Designing a minibinder against a bacterial RNA-binding protein

The surface this binder covers runs from an extended, proline-rich segment near the target's N-terminus, across a helical region, to the edge of a beta sheet. The target is a bacterial RNA-binding protein, and arginines lie among the hydrophobic side chains along this surface.

Target sequence: MAKRPRLPRPVPVKEVVRGILSPGDQDGLELRQQIRRVWEAVVPAALLSQARLVDLRRQELWVEVSSSPWAQELQFLKPKILAALDRALGPGKVKDLRVRVGKSSA

Starting binder, 74 residues: SPSEYAGSLEFLLEALEELVAMLNRARSRMSDEELRRMAERFVERAVREGRVNERYGRVLMRAYERWDELAKAQ

The predicted pose of the binder on its target:
């Protein structure tokens, strides 16, 4: 055992997933991380606490909100959100934002 | 319900981030066996609570094993 152990450095999540996921799954995870960053940057804080990204499927981003009024707020912001996603990811990655009322943040 | 979204890659990503952060915080204070058991308990809870499905639970265990390899390589 070494007398002066090296200080541990945090192992990054990106390095962990590189060894265990297929390239296609890694690309999918990275895309979702990019989507999350844009989402958090564009969506007002009050709505962020009431909404959660739940899936990306067939280029449709699914979001769950806590109530119908929050769904209406999100629908109002949809064009702004989609435009920001297009700028960050390029066109064709997210074509629509789908909103459902459900059990977020219980 | 949590089970409706248990196959969501977004929820897998959240669980992965949490697991890795937890392991990074605990690594200097726990033995290899204690870290493994902590990871196993984390994964079992995530599946039991419907946070991730069984397949993603297995991915999380592989993530622990990969984390362990990388930590030991430092």

The binder's first helix supplies most of the starting interface, while its third helix rests against target V11, E15, V16 and I20. All structures and changes in binding come from computational prediction, and none is measured. Each mutant makes one substitution in the binder and is compared with the working design, the best so far.

1. Introducing R29->E is predicted to leave binding to the target about the same. The substitution reverses a charge at the end of the binder's first helix, where neither side chain keeps a steady contact with the target. That probably explains the indifference, and R29 stays.

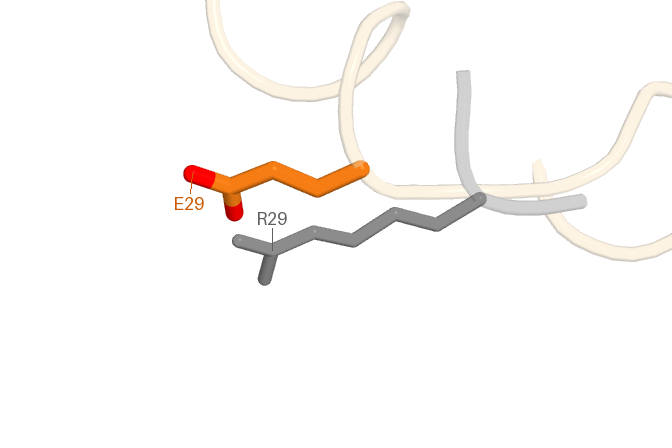
R29->E, with the old side chain gray and the new one orange; target residues, blue in these close-ups, are too distant to appear here. Here and below, any dashes link polar atoms that lie close in one sampled model; the discussion ignores those that don't recur across predictions.

2. F11->T — predicted call: better. In the first helix, phenylalanine lies against target R52 and V54 on the sheet, whereas threonine only grazes R52. Meanwhile binder L13 gains contact with target R32, and binder L16 with target V13. Removing the ring may let the helix settle more comfortably. T11 enters the working design.

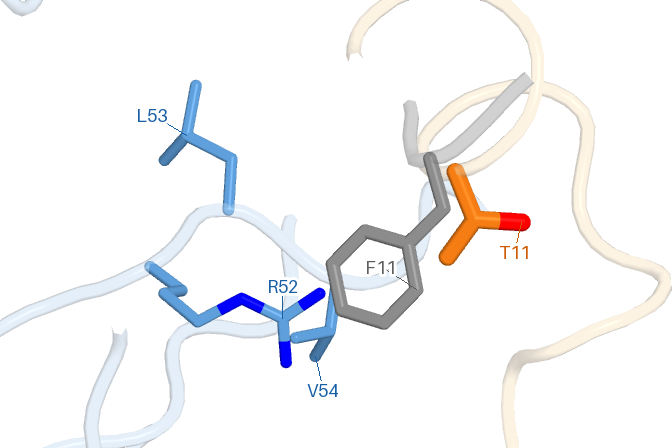
F11->T beside target R52, L53 and V54.

3. For the binder carrying P2->N, predicted association with the target is disfavored relative to the working design. Neither residue in this N-terminal loop touches the target steadily, yet the pose shifts. Binder E4 and Y5 lose their bonds to target R100, and binder S8 its hydrogen bond to the backbone of target V54. Proline's rigidity may help position the loop, and P2 is retained.

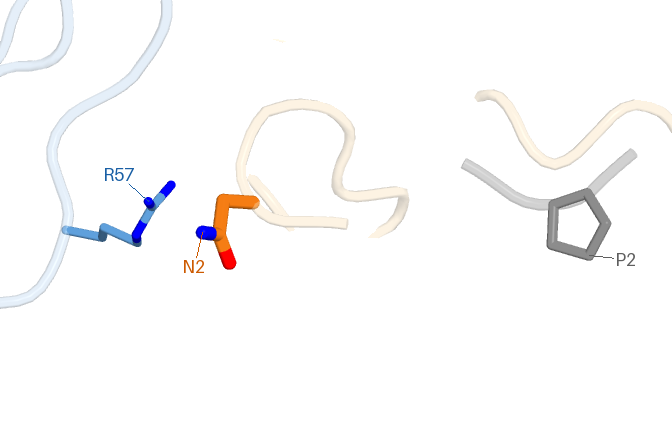
P2->N near target R57, with the old binder laid onto the new pose.

4. Introducing E10->P is predicted to lower binding. Near the start of the first helix, glutamate forms a salt bridge with target R32 and a hydrogen bond to the backbone of target L56, though it sits close to the like charge of target D55. Proline keeps only a contact with D55. It probably reaches too little of this site and may also strain the helix, so the working design is unchanged.

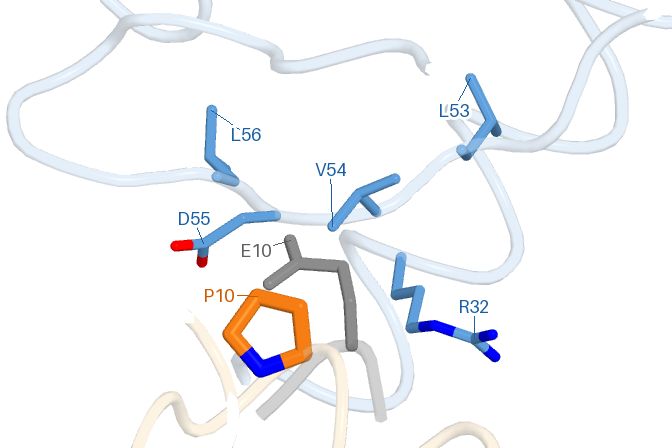
E10->P among target R32, L53, V54, D55 and L56.

5. R27->W — predicted call: better. Late in the first helix, arginine touches target P8 and hydrogen-bonds to the backbone of target R9. Tryptophan instead lies along target R4, R6 and L7, with hydrogen bonds to R4 and the backbone of P5. A broad, neutral ring plausibly suits this positively charged segment better than another arginine. W27 is carried forward, although binder E17 loses its salt bridge with target R36.

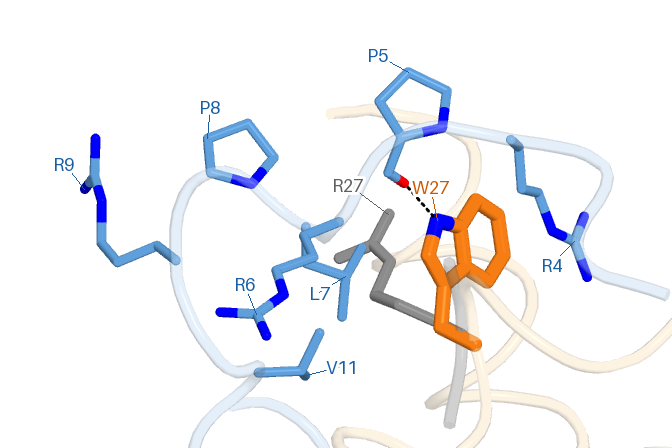
R27->W along the target segment from R4 to V11.

6. With E14->D, the binder's predicted association is disfavored relative to the working design. Glutamate reaches from the first helix to form a salt bridge with target R52; the shorter aspartate pairs with target R36 instead. The charge is conserved, so reach and choice of partner appear to matter. E14 stays.

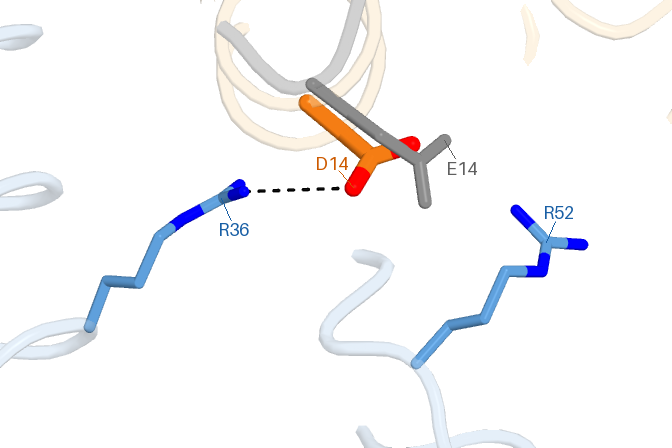
E14->D with target R36 and R52.

7. Introducing L12->Q is predicted to lower binding sharply. This first-helix leucine only brushes target L21, while glutamine makes a hydrogen bond to target R32. The neighboring contacts rearrange: binder L9 gains contacts with the sheet, but binder Y5 loses target V54 and R100. Leucine may support the binder's own fold in a way that a polar side chain cannot, and it is retained.

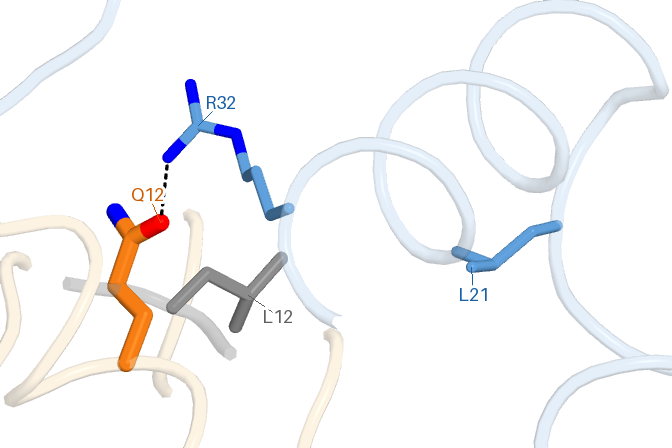
L12->Q with target L21 and R32.

8. E17->G — predicted call: worse. In the middle of the first helix, glutamate rests against target V13, which glycine scarcely reaches. Glycine also favors helices poorly, so both lost packing and added flexibility could contribute. The working design keeps E17.

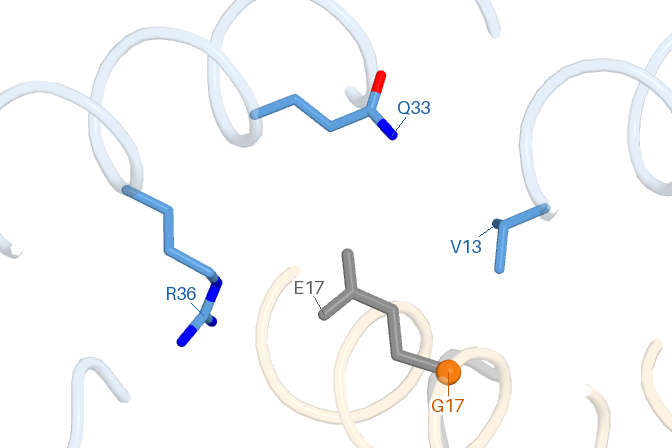
E17->G near target V13, Q33 and R36.

9. For the binder carrying T11->Y, predicted association is strongly disfavored. Threonine makes only glancing contact with target R52 and V54; tyrosine presses against both and hydrogen-bonds to R52. Elsewhere, binder Y5, E10 and L16 lose contacts with target D55, L56 and V13, respectively. Both aromatic residues tried here fare worse than threonine, suggesting that a ring disturbs the seating of the helix. T11 stays.

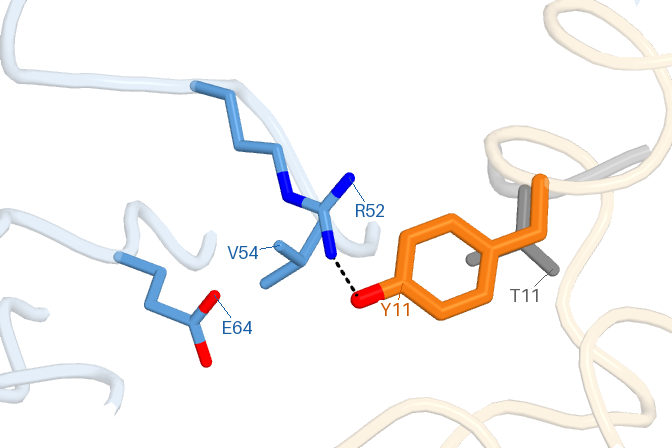
T11->Y beside target R52, V54 and E64.

10. Introducing L13->F is predicted to lower binding greatly. Leucine extends from the first helix to target R32 and Q33. Phenylalanine keeps R32 but trades Q33 for target G28 and L29, while binder Y5 and S8 lose contacts at the sheet. The ring is probably too bulky to sit as leucine does, and it is not adopted.

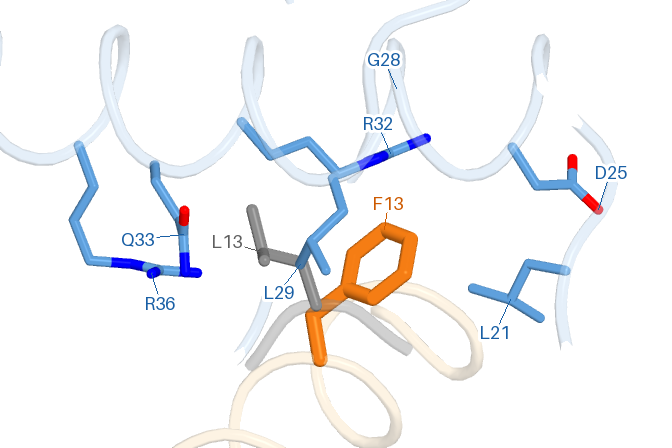
L13->F against target G28, L29, R32 and Q33.

11. Q74->W — predicted call: about the same. The binder's C-terminal glutamine touches target P8 and hydrogen-bonds to the backbone of target R9. Tryptophan keeps both interactions and spreads onto target L7, R9, V11 and P12. These contacts do not explain why the extra coverage brings no clear gain, and Q74 remains.

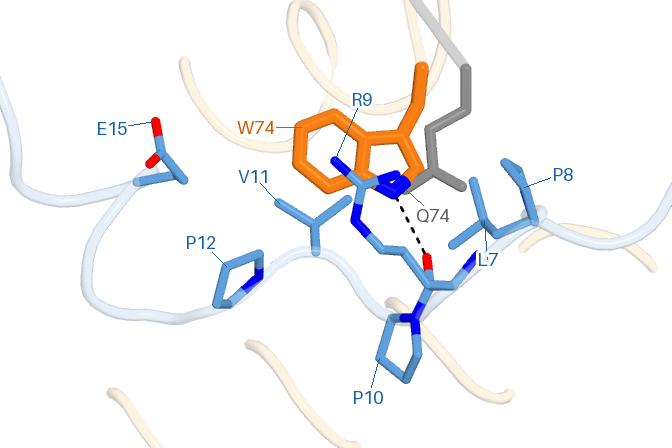
Q74->W along the target segment from L7 to P12.

12. With E14->K, the binder's predicted association is strongly disfavored. The salt bridge to target R52 disappears, and lysine makes only faint contact with target R36. Binder E4 also loses its salt bridge with target R100. A positive charge near these arginines is probably repelled, which fits a larger penalty than aspartate incurs. E14 is kept.

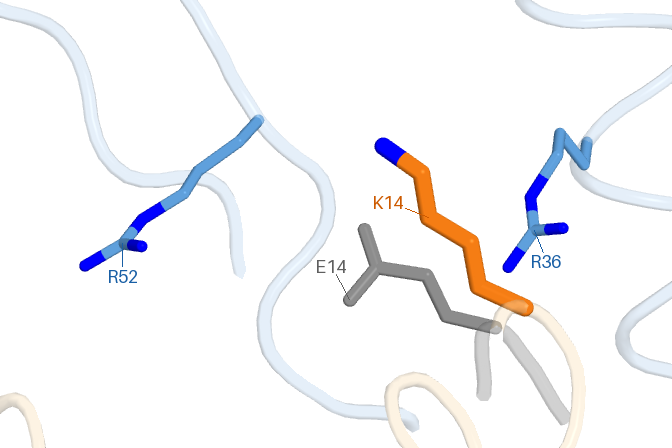
E14->K with target R36 and R52.

13. Introducing L13->E is predicted to lower binding severely. Glutamate gives up leucine's contacts with target R32 and Q33, touching target L29 and forming a salt bridge with target R36 instead. Binder E4 and Y5 lose contacts at the sheet. The new charge pair apparently cannot replace well-fitted nonpolar packing, so L13 stays.

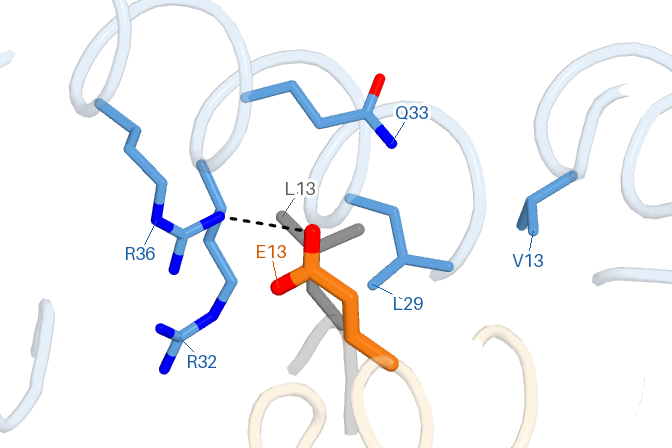
L13->E among target L29, R32, Q33 and R36.

14. V20->N — predicted call: no real difference. Both side chains reach from the first helix to target V13, and asparagine adds a hydrogen bond to the backbone of target V11. That bond may merely repay the cost of removing water from a polar group. The working design keeps V20.

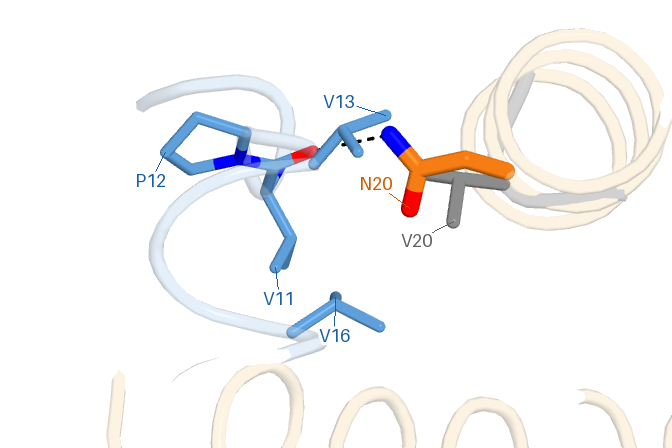
V20->N beside target V11, P12, V13 and V16.

15. For the binder carrying V59->I, predicted association is on par with the working design. Valine in the third helix lightly touches target I20 and L21, and the larger isoleucine makes firmer contact with L21. This modest change at the margin of the interface seems to matter little, and V59 remains.

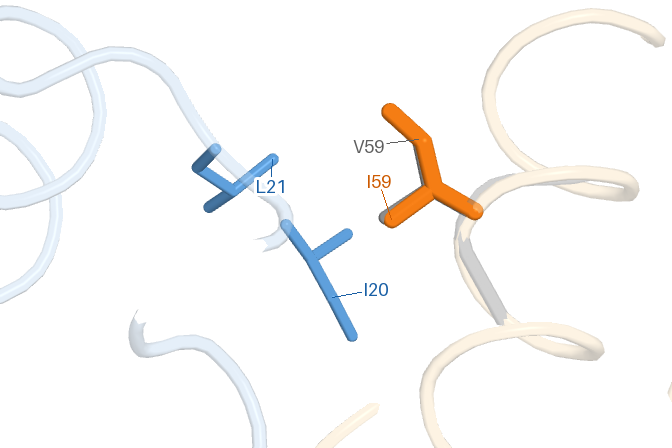
V59->I next to target I20 and L21.

16. Introducing L16->F is predicted to lower binding substantially. This first-helix leucine meets target V13 and V17, whereas phenylalanine keeps only V17. Farther away, binder E10 loses its hydrogen bond to the backbone of target L56, and binder E4 its salt bridge with target R100. The ring may wedge the helix out of position, so L16 stays.

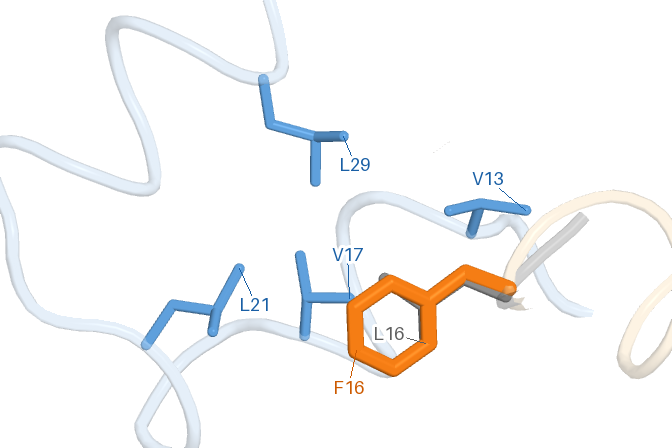
L16->F among target V13, V17, L21 and L29.

17. L13->I — predicted call: worse. Isoleucine keeps contact with target R32 but exchanges Q33 for L29, while binder L9 loses its own contact with target L29. The penalty is smaller than with phenylalanine or glutamate. Since isoleucine matches leucine in size and is also nonpolar, shape appears to count here too. L13 is retained.

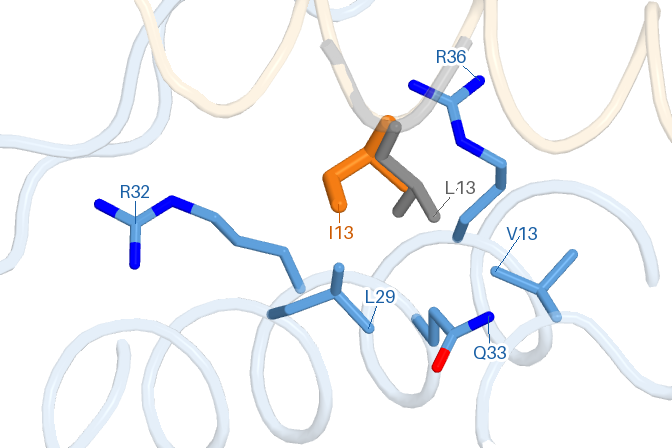
L13->I among target L29, R32, Q33 and R36.

18. For the binder carrying E10->F, predicted association is strongly favored over the working design. Phenylalanine gives up the salt bridge with target R32 and the hydrogen bond to target L56. It still lies against target R32, L53, V54 and D55, and newly reaches target I35 and L61. The ring likely fills a hydrophobic pocket between helix and sheet, which proline does not, while removing the like-charge encounter with D55. Binder E17 also regains its salt bridge with target R36. F10 joins the working design.

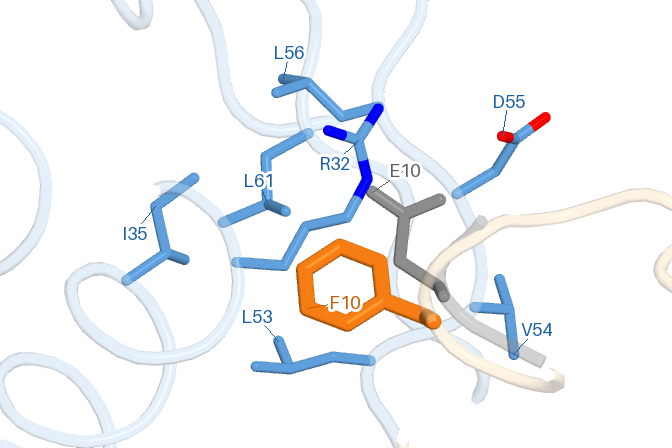
E10->F among target R32, I35, L53, V54, D55, L56 and L61.

The best design overall combines F11->T + R27->W + E10->F. It is predicted to bind far better than the starting binder, and its interface is modelled with confidence.

Final binder: SPSEYAGSLFTLLEALEELVAMLNRAWSRMSDEELRRMAERFVERAVREGRVNERYGRVLMRAYERWDELAKAQ

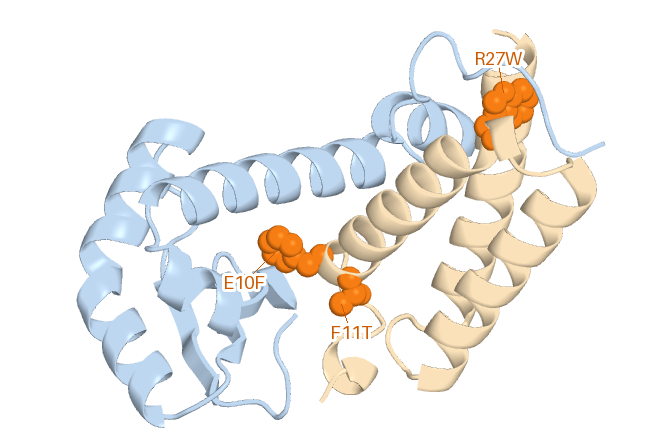
The final complex, with the target pale blue, the binder pale orange and the side chains that differ from the start shown as orange spheres.

What this target wants, according to the predictions, is a well-seated first helix with aromatic side chains near its ends. Binder position 10 favors phenylalanine in the pocket lined by target I35, L53 and L61, and position 27 favors tryptophan along target R4, R6 and L7. Between them, position 11 favors the small threonine, and positions 12, 13 and 16 favor leucine over the alternatives tried. Position 14 favors glutamate, with the charge and reach to pair with target R52, and position 17 favors glutamate over glycine. Proline at position 2 seems to help hold the N-terminal loop against the sheet.

The predictions argue against aromatic rings at binder positions 11, 13 and 16, glutamine at 12, glutamate or isoleucine at 13, aspartate or lysine at 14, and proline at 10. The substitutions tried at 20, 29, 59 and 74 make little difference. Added contacts alone are a poor guide on this surface: the predictions favor side chains that fit their own sites while leaving the helix well placed.